# Mutating a nanobody against a bacterial lincosamide resistance protein

The target, a lincosamide resistance protein: MQAELVLALWTLFEENDLQVCLDGGWAVDAALGQQTRPHGDLDIALPASRVPALRQLLSGLGFDEIPQPNSSEHNFVLQDRDGAQLDVHSYELNPDGSNRSGVAYIADHLSGEGWILGHRVRCVPPDWLVRFHAGYDLDDNDWHDVRLLCERFAIQVPDDFIPFLDRHSEE

The starting binder, a 117-residue nanobody: QLQLVESGGGLVQAGGSMRLSCAASGSISNYIMGWHRQAPGKQRELVAAIVVEYTKFDDSVKGRFTISRDNTKNTVYLQMNSLKVEDTAVYYCARKPGLFTLDADYWGQGTQVTVSS

Structure prediction before any mutation:
């Protein structure tokens, strides 16, 4: 998905008061203030109460749901006729900012800012983006994103990425 | 039911300029809008599309045509510069389900553009 399309979608999300926060690879590049690699999809987080309005907007833009083995009310994939994909994650928060239901976001996860083509967007903050990359089946894109975030924001590289550090130390 | 009405077509000399307008009967702000054209004996082809400020053009018109919109007037514009005889066609305004799609949810009636040598 091109940066110009991401910004166009962001503008529509804001104009329709969908309260979207960027996650995933585009959130990394937004936090860094520039595109650092190609991205196949756009990860978004929003309140579950806004999902019906999101679906109506995206249906008018030719997006349809693509069933996935893990699809749910709170996790689903939409794809347009050109193959652009949105990975949608919905949540509800308690008044204290803790997770009430849906995807396990808390208010602090949704508190960052970044820039796409010089325009301010909301995104997952850098510390949380690094933590969200930790896990199994890490790839070179995960390492690319984590390395740049850790270098830019002085974040300690998580232990899950030690195998990638060993690869680069062999040069 | 959305209605799209094109205007601004006509006869122009090669190398000239022309601006097409498309007035919509309803809001276009949340939609992909575009221009297509059909020359005699040919299939309809994409010319340009726009969503918000994001634009796409067919390679044959890049650098010569621009697309813009005014959401307060529910109007889409196609500015055509450095016109060539091969630009002769009926031009259709459309509300589109995708930037590169050849189909549309709504079509205008079309306006003739004729480029003379």
């Amino acid at each position: 998905m091109q940066a110009e399309l991401v910004l166009a979608l962001w503008t529509l999300f804001e104009e329709n008061d969908l309260q979207v926060c960027l996650d995933g690879g585009w959130a990394v590049d937004a936090a860094l203030g520039q595109q650092t690699r190609p991205h196949g999809d756009l990860d978004i987080a929003l309140p579950a109460s806004r999902v019906p309005a999101l679906r109506q907007l995206l249906s008018g833009l030719g997006f349809d749901e693509i069933p996935q083995p893990n699809s749910s009310e709170h996790n689903f994939v939409l794809q347009d006729r050109d193959g652009a994909q949105l990975d949608v994650h919905s949540y509800e928060l308690n008044p204290d900012g803790s997770n009430r239901s849906g995807v396990a976001y808390i208010a602090d996860h949704l508190s960052g800012e970044g820039w796409i083509l010089g325009h301010r967007v909301r995104c997952v903050p850098p510390d949380w983006l690094v933590r969200f990359h930790a896990g199994y089946d890490l790839d070179d894109n995960d390492w690319h994103d984590v390395r740049l975030l850790c270098e830019r924001f002085a974040i300690q590289v998580p232990d899950d990425f030690i195998p990638f550090l060993d690869r680069h130390s062999e040069e | 039911q959305l209605q799209l009405v094109e205007s601004g077509g006509g006869l122009v000399q090669a190398g000239g300029s022309m601006r097409l307008s498309c007035a919509a009967s309803g809001s276009i702000s949340n939609y992909i809008m575009g221009w297509h054209r059909q020359a005699p004996g040919k299939q309809r082809e994409l010319v340009a599309a726009i969503v918000v400020e994001y634009t796409k053009f067919d390679d044959s018109v890049k650098g010569r045509f621009t697309i813009s919109r005014d959401n307060t007037k529910n109007t889409v514009y196609l500015q055509m510069n450095s016109l060539k005889v091969e630009d002769t066609a009926v031009y259709y305004c459309a509300r589109k389900p995708g930037l590169f799609t050849l189909d549309a949810d709504y079509w205008g009636q079309g306006t003739q553009v004729t480029v003379s040598s």

Residues are numbered sequentially along each chain, not by an antibody scheme. The site on the target includes a helical stretch carrying E4, L5, A8, T11, L12 and N16, another running through L57, G60 and L61, and loop residues such as Q2, R81 and D82. The nanobody's CDR1 and CDR2 loops lie mainly against the helices, while CDR3 meets the target's R81 and D82.

All structures and binding effects here are computed, so experiments might tell a different story. Each mutant is compared with its parent, the best design so far.

## Y54->R

In CDR2, Y54 hydrogen-bonds to the target's Q2 and rests against its E4 and L5. Does Y54->R weaken or strengthen binding?

Prediction: It weakens binding greatly, and no reliable pose emerges. Arginine can donate hydrogen bonds, but its flexible, charged side chain is probably a poor substitute for a flat ring.

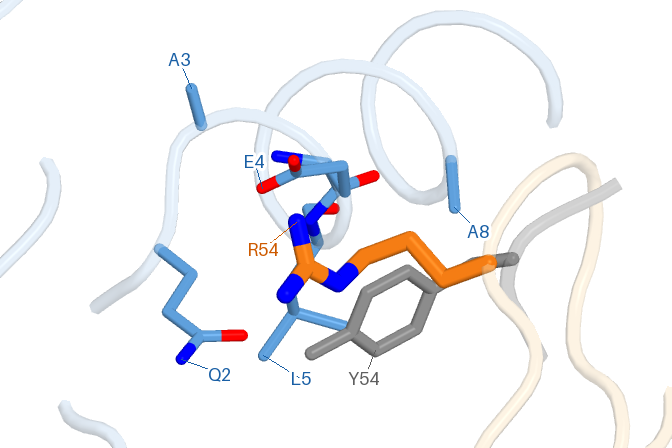
Y54->R laid onto the parent's pose, with the old side chain gray, the new one orange and target residues, including Q2, E4 and L5, blue. Here and below, any dashes link polar atoms that lie close in one sampled model; the text follows the consensus of the predictions, so the two can differ.

## Y54->H

Histidine puts a smaller ring where the binder's tyrosine meets target Q2, E4 and L5. Is Y54->H likely to strengthen binding?

Prediction: No, it probably weakens it severely. The mutant cannot be placed with confidence, which suggests that a ring alone is not enough: tyrosine's reach or hydrophobic surface may matter too.

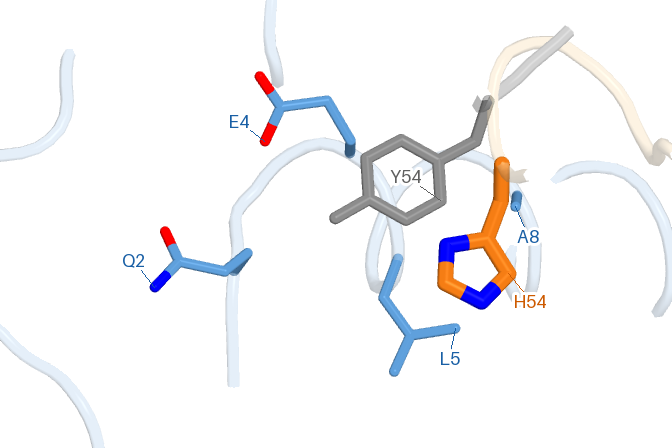
Y54->H beside target residues Q2, E4, L5 and A8.

## N30->W

In CDR1, N30 hydrogen-bonds to the target's N16 and touches its L57. Is N30->W deleterious to binding?

Prediction: Yes, strongly deleterious, with no convincing complex. The bulky indole may not fit where a small amide made a polar contact.

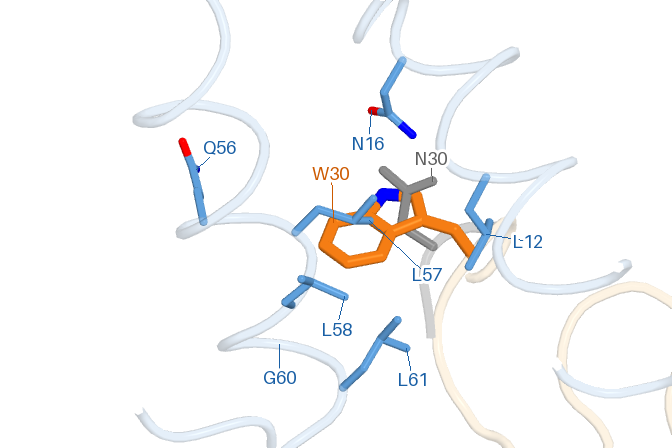
N30->W overlaid on the parent's pose, near target residues L12, N16, L57 and L61.

## Y54->D

Aspartate brings a short, acidic side chain to the binder position that covers target Q2, E4 and L5. Does Y54->D compromise recognition of the target?

Prediction: Yes, recognition is badly compromised, and the binding geometry is uncertain. Repulsion from target E4 could contribute, but positively charged arginine also fails, so losing the tyrosine is the simpler explanation.

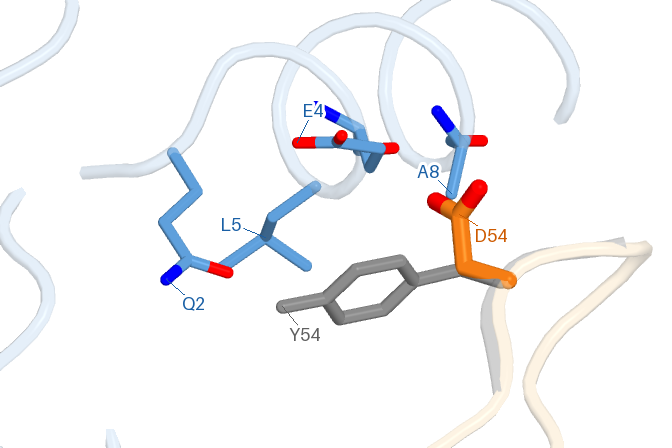
Y54->D laid onto the parent's pose, with target residues Q2, E4, L5 and A8.

## D103->E

In CDR3, D103 forms a salt bridge with the target's R81. Does D103->E weaken or strengthen binding?

Prediction: Neither; it holds about steady. Glutamate makes the same salt bridge, presumably because the flexible arginine accommodates a longer partner. The parent keeps D103.

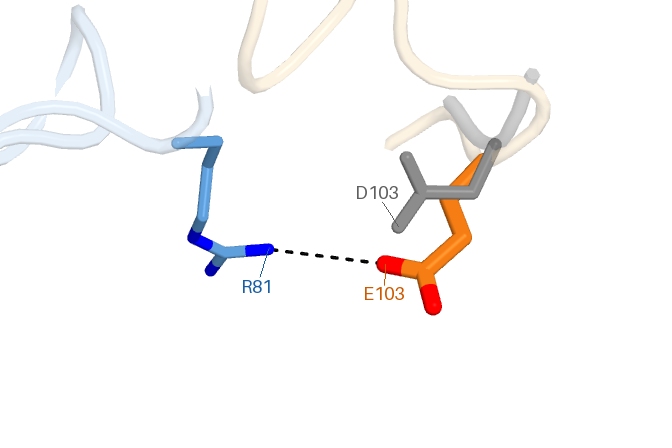
D103->E with target residue R81.

## Y54->Q

Glutamine offers a neutral amide in place of the binder ring that contacts target Q2, E4 and L5. Is Y54->Q likely to strengthen binding?

Prediction: No, it probably weakens it sharply. No dependable pose appears, so hydrogen-bonding ability without the broad ring seems insufficient.

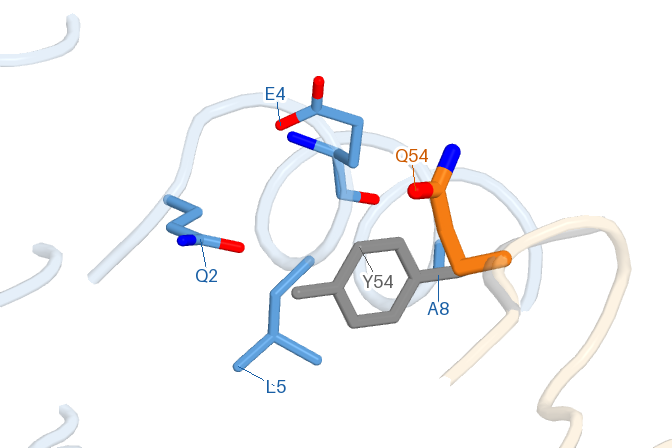
Y54->Q superposed on the parent's pose, beside target residues Q2, E4, L5 and A8.

## Y54->N

Asparagine presents a shorter amide to the same tyrosine partners, target Q2, E4 and L5. Is Y54->N deleterious to binding?

Prediction: Yes, highly deleterious, and the nanobody's placement is unresolved. Like the other replacements, asparagine probably cannot both cover the helix and reach target Q2. The starting design remains the parent.

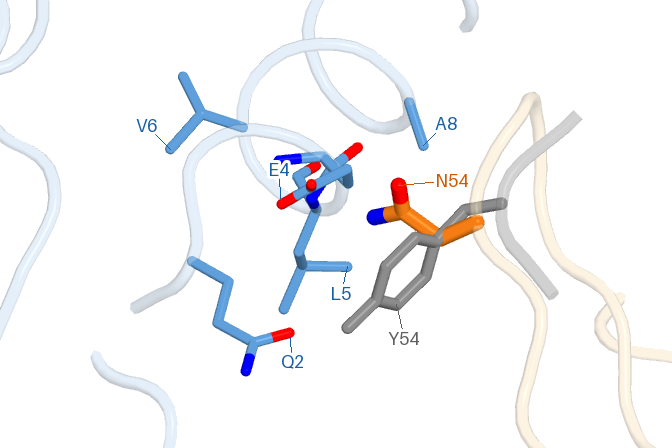
Y54->N laid onto the parent's pose, near target residues Q2, E4, L5 and A8.

## F100->L

In CDR3, F100 lies against the target's D82. Does F100->L compromise recognition?

Prediction: No, recognition improves greatly, and this mutant becomes the parent. Leucine still lies against target D82, while the binder's K56 loses a hydrogen bond to target Q2. These contacts do not explain the gain, though a smaller side chain may let CDR3 settle more comfortably.

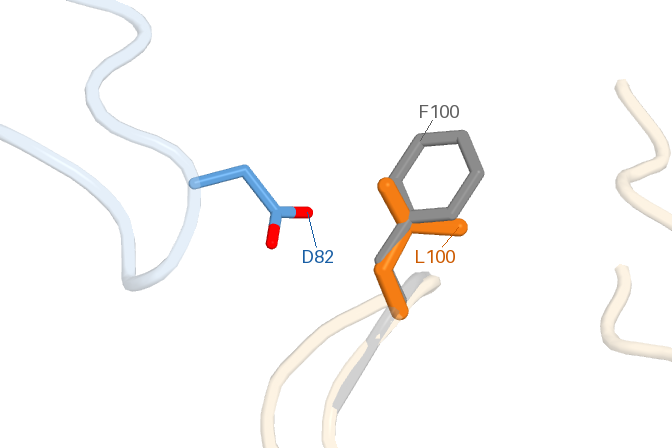
F100->L with target residue D82.

## V51->L

In CDR2, V51 only grazes the target's A8, L12 and L61. Does V51->L weaken or strengthen binding?

Prediction: It strengthens binding. Leucine packs against target A8, its extra length probably closing a gap over this hydrophobic patch. L51 joins L100 in the parent.

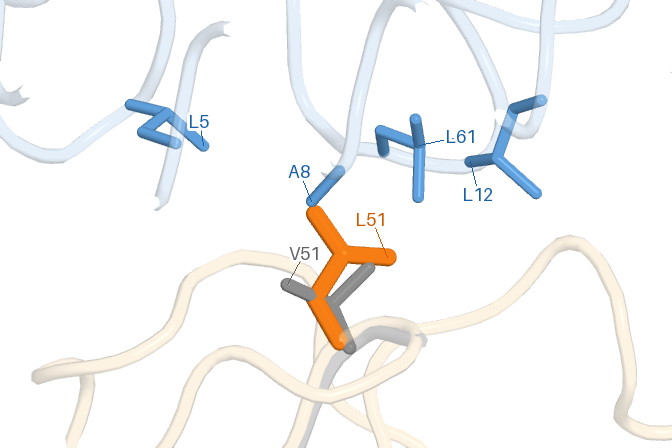
V51->L among target residues L5, A8, L12 and L61.

## N30->Y

The binder's N30 still bonds to target N16 and leans on target L57. Is N30->Y, which offers a hydroxyl on a ring, likely to strengthen binding?

Prediction: No, it probably weakens it greatly, leaving no trustworthy pose. Taken with the tryptophan result, this suggests that a large aromatic cannot reproduce asparagine's compact fit.

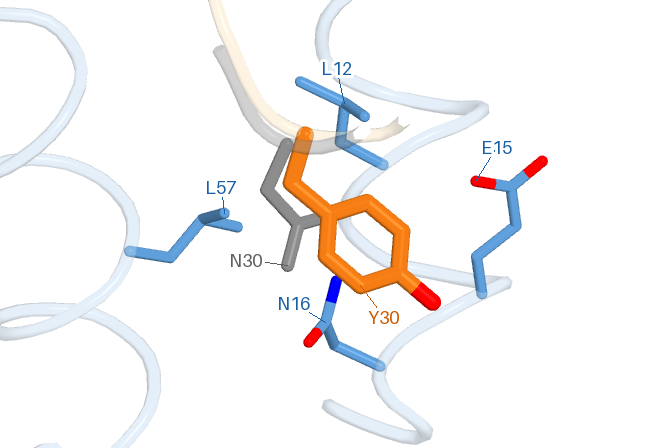
N30->Y near target residues L12, E15, N16 and L57.

## K56->N

In the current parent, K56 of CDR2 merely brushes the target's Q2. Is K56->N deleterious to binding?

Prediction: Yes, severely deleterious. N56 makes no lasting contact with the target, and the nanobody adopts a different pose. So faint an original contact hardly explains the loss; lysine may help through its charge or by supporting CDR2.

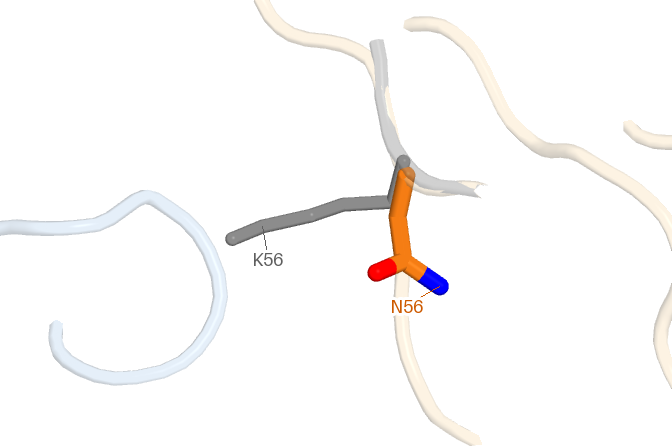
K56->N with the parent laid onto the new pose and no target residue near enough to draw.

## S29->W

In CDR1, S29 makes only glancing contact with the target's L12. Does S29->W compromise recognition?

Prediction: Yes, recognition is heavily compromised, even though tryptophan packs against target L12 and E15. The added contacts do not account for this, but fitting the indole might strain CDR1.

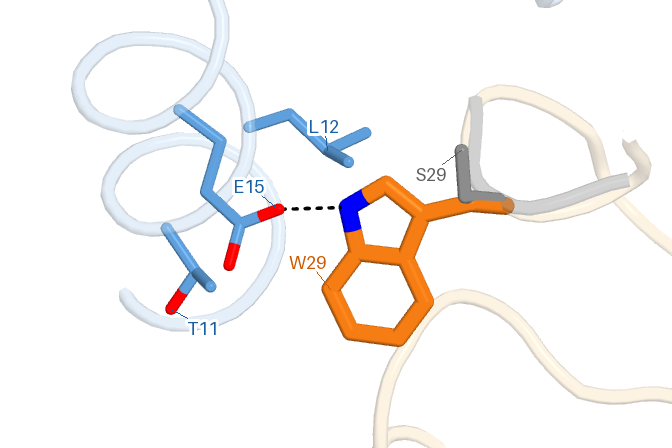
S29->W beside target residues T11, L12 and E15.

## K96->P

Near the start of CDR3, K96 just skims the target's G60. Does K96->P weaken or strengthen binding?

Prediction: It weakens binding. P96 has no consistent target contact. Proline restricts the backbone and removes its amide hydrogen, which may disfavor the loop shape needed here.

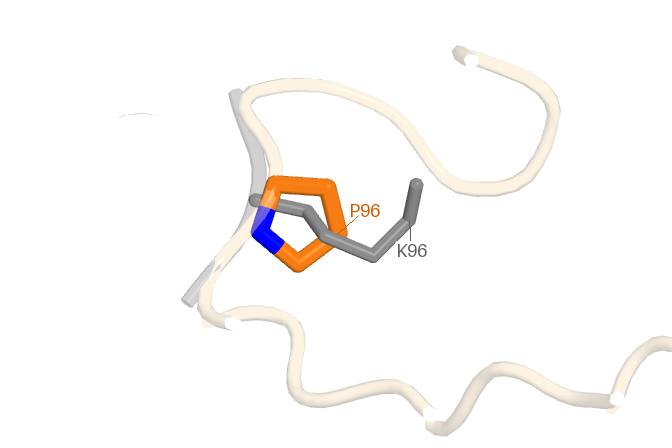
K96->P, with no target residue close enough to show.

## L51->D

The parent's L51 sits against the target's A8. Is L51->D likely to strengthen binding?

Prediction: No, it probably weakens it drastically, and no credible pose remains. Burying a carboxylate among nonpolar residues is costly, which would fit the order here: leucine, then valine, then aspartate.

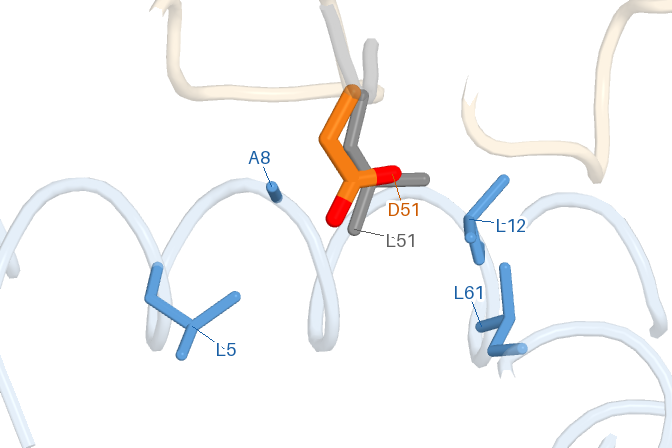
L51->D overlaid on the parent's pose, among target residues L5, A8, L12 and L61.

## G98->S

In CDR3, G98 lightly touches the target's R81 and D82. Is G98->S deleterious to binding?

Prediction: No, it is roughly neutral. Serine touches the same residues just as lightly. Elsewhere, the binder's L51 gains packing with target L12 while its T101 loses packing with target R81, changes that may offset each other. The parent keeps G98.

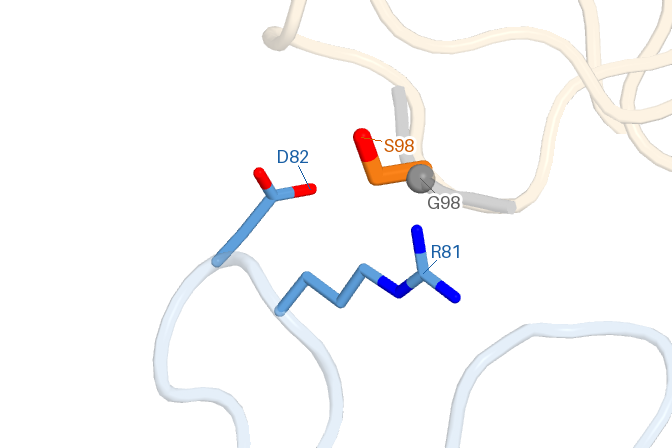
G98->S beside target residues R81 and D82.

## P97->L

In the current parent, P97 of CDR3 scarcely reaches the target's L61, G62 and R81. Does P97->L compromise recognition?

Prediction: No, recognition improves, and the mutation is kept. Leucine nestles against target G62 and R81. The binder's L100 also gains a backbone hydrogen bond to target D82, and its D103 now packs against target R81. A longer side chain and a freer backbone may together seat CDR3 more closely.

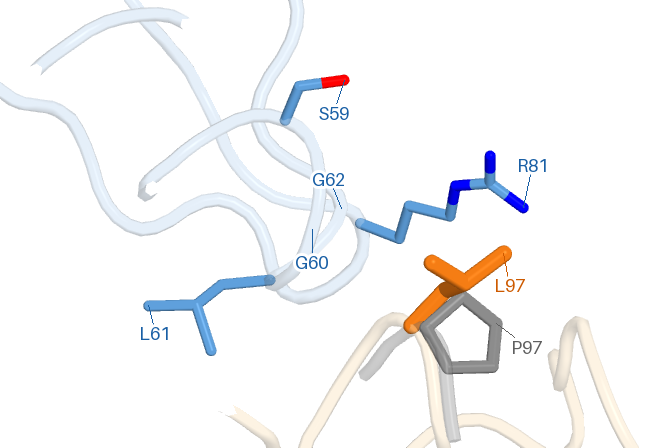
P97->L near target residues L61, G62 and R81.

## The resulting design

The best design carries V51->L, P97->L and F100->L, and is predicted to bind far better than the start, with a confidently modelled interface.

Its sequence: QLQLVESGGGLVQAGGSMRLSCAASGSISNYIMGWHRQAPGKQRELVAAILVEYTKFDDSVKGRFTISRDNTKNTVYLQMNSLKVEDTAVYYCARKLGLLTLDADYWGQGTQVTVSS

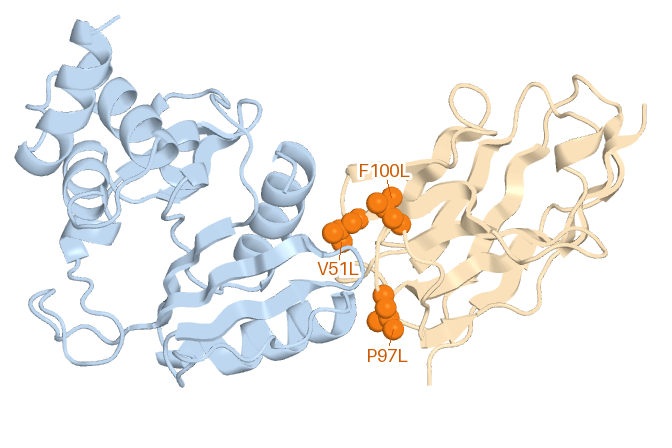
The final complex, with the target pale blue, the binder pale orange and the side chains from V51->L, P97->L and F100->L as orange spheres.

## What this target wants from a binder

Against the helices, the predictions favor hydrophobic packing flanked by hydrogen bonds. In CDR2, that means leucine at 51 against target A8 and tyrosine at 54 spanning target Q2, E4 and L5. In CDR1, it means a compact asparagine at 30 facing target N16. The binder's Y31, I32 and V52 also pack against the helices, although alternatives there are untested.

Around the target's R81 and D82, the predictions favor leucines at binder positions 97 and 100 and an acidic residue, aspartate or glutamate, at 103. Backbone hydrogen bonds link binder residues 99 to 101 with target D82, and position 98 accepts glycine or serine.

The predictions disfavor smaller polar or charged replacements for the binder's Y54, large aromatics at 29 or 30, aspartate at 51, asparagine at 56 and proline at 96. They also advise against assuming that a lightly touching residue is free to change, or that added contact means better binding.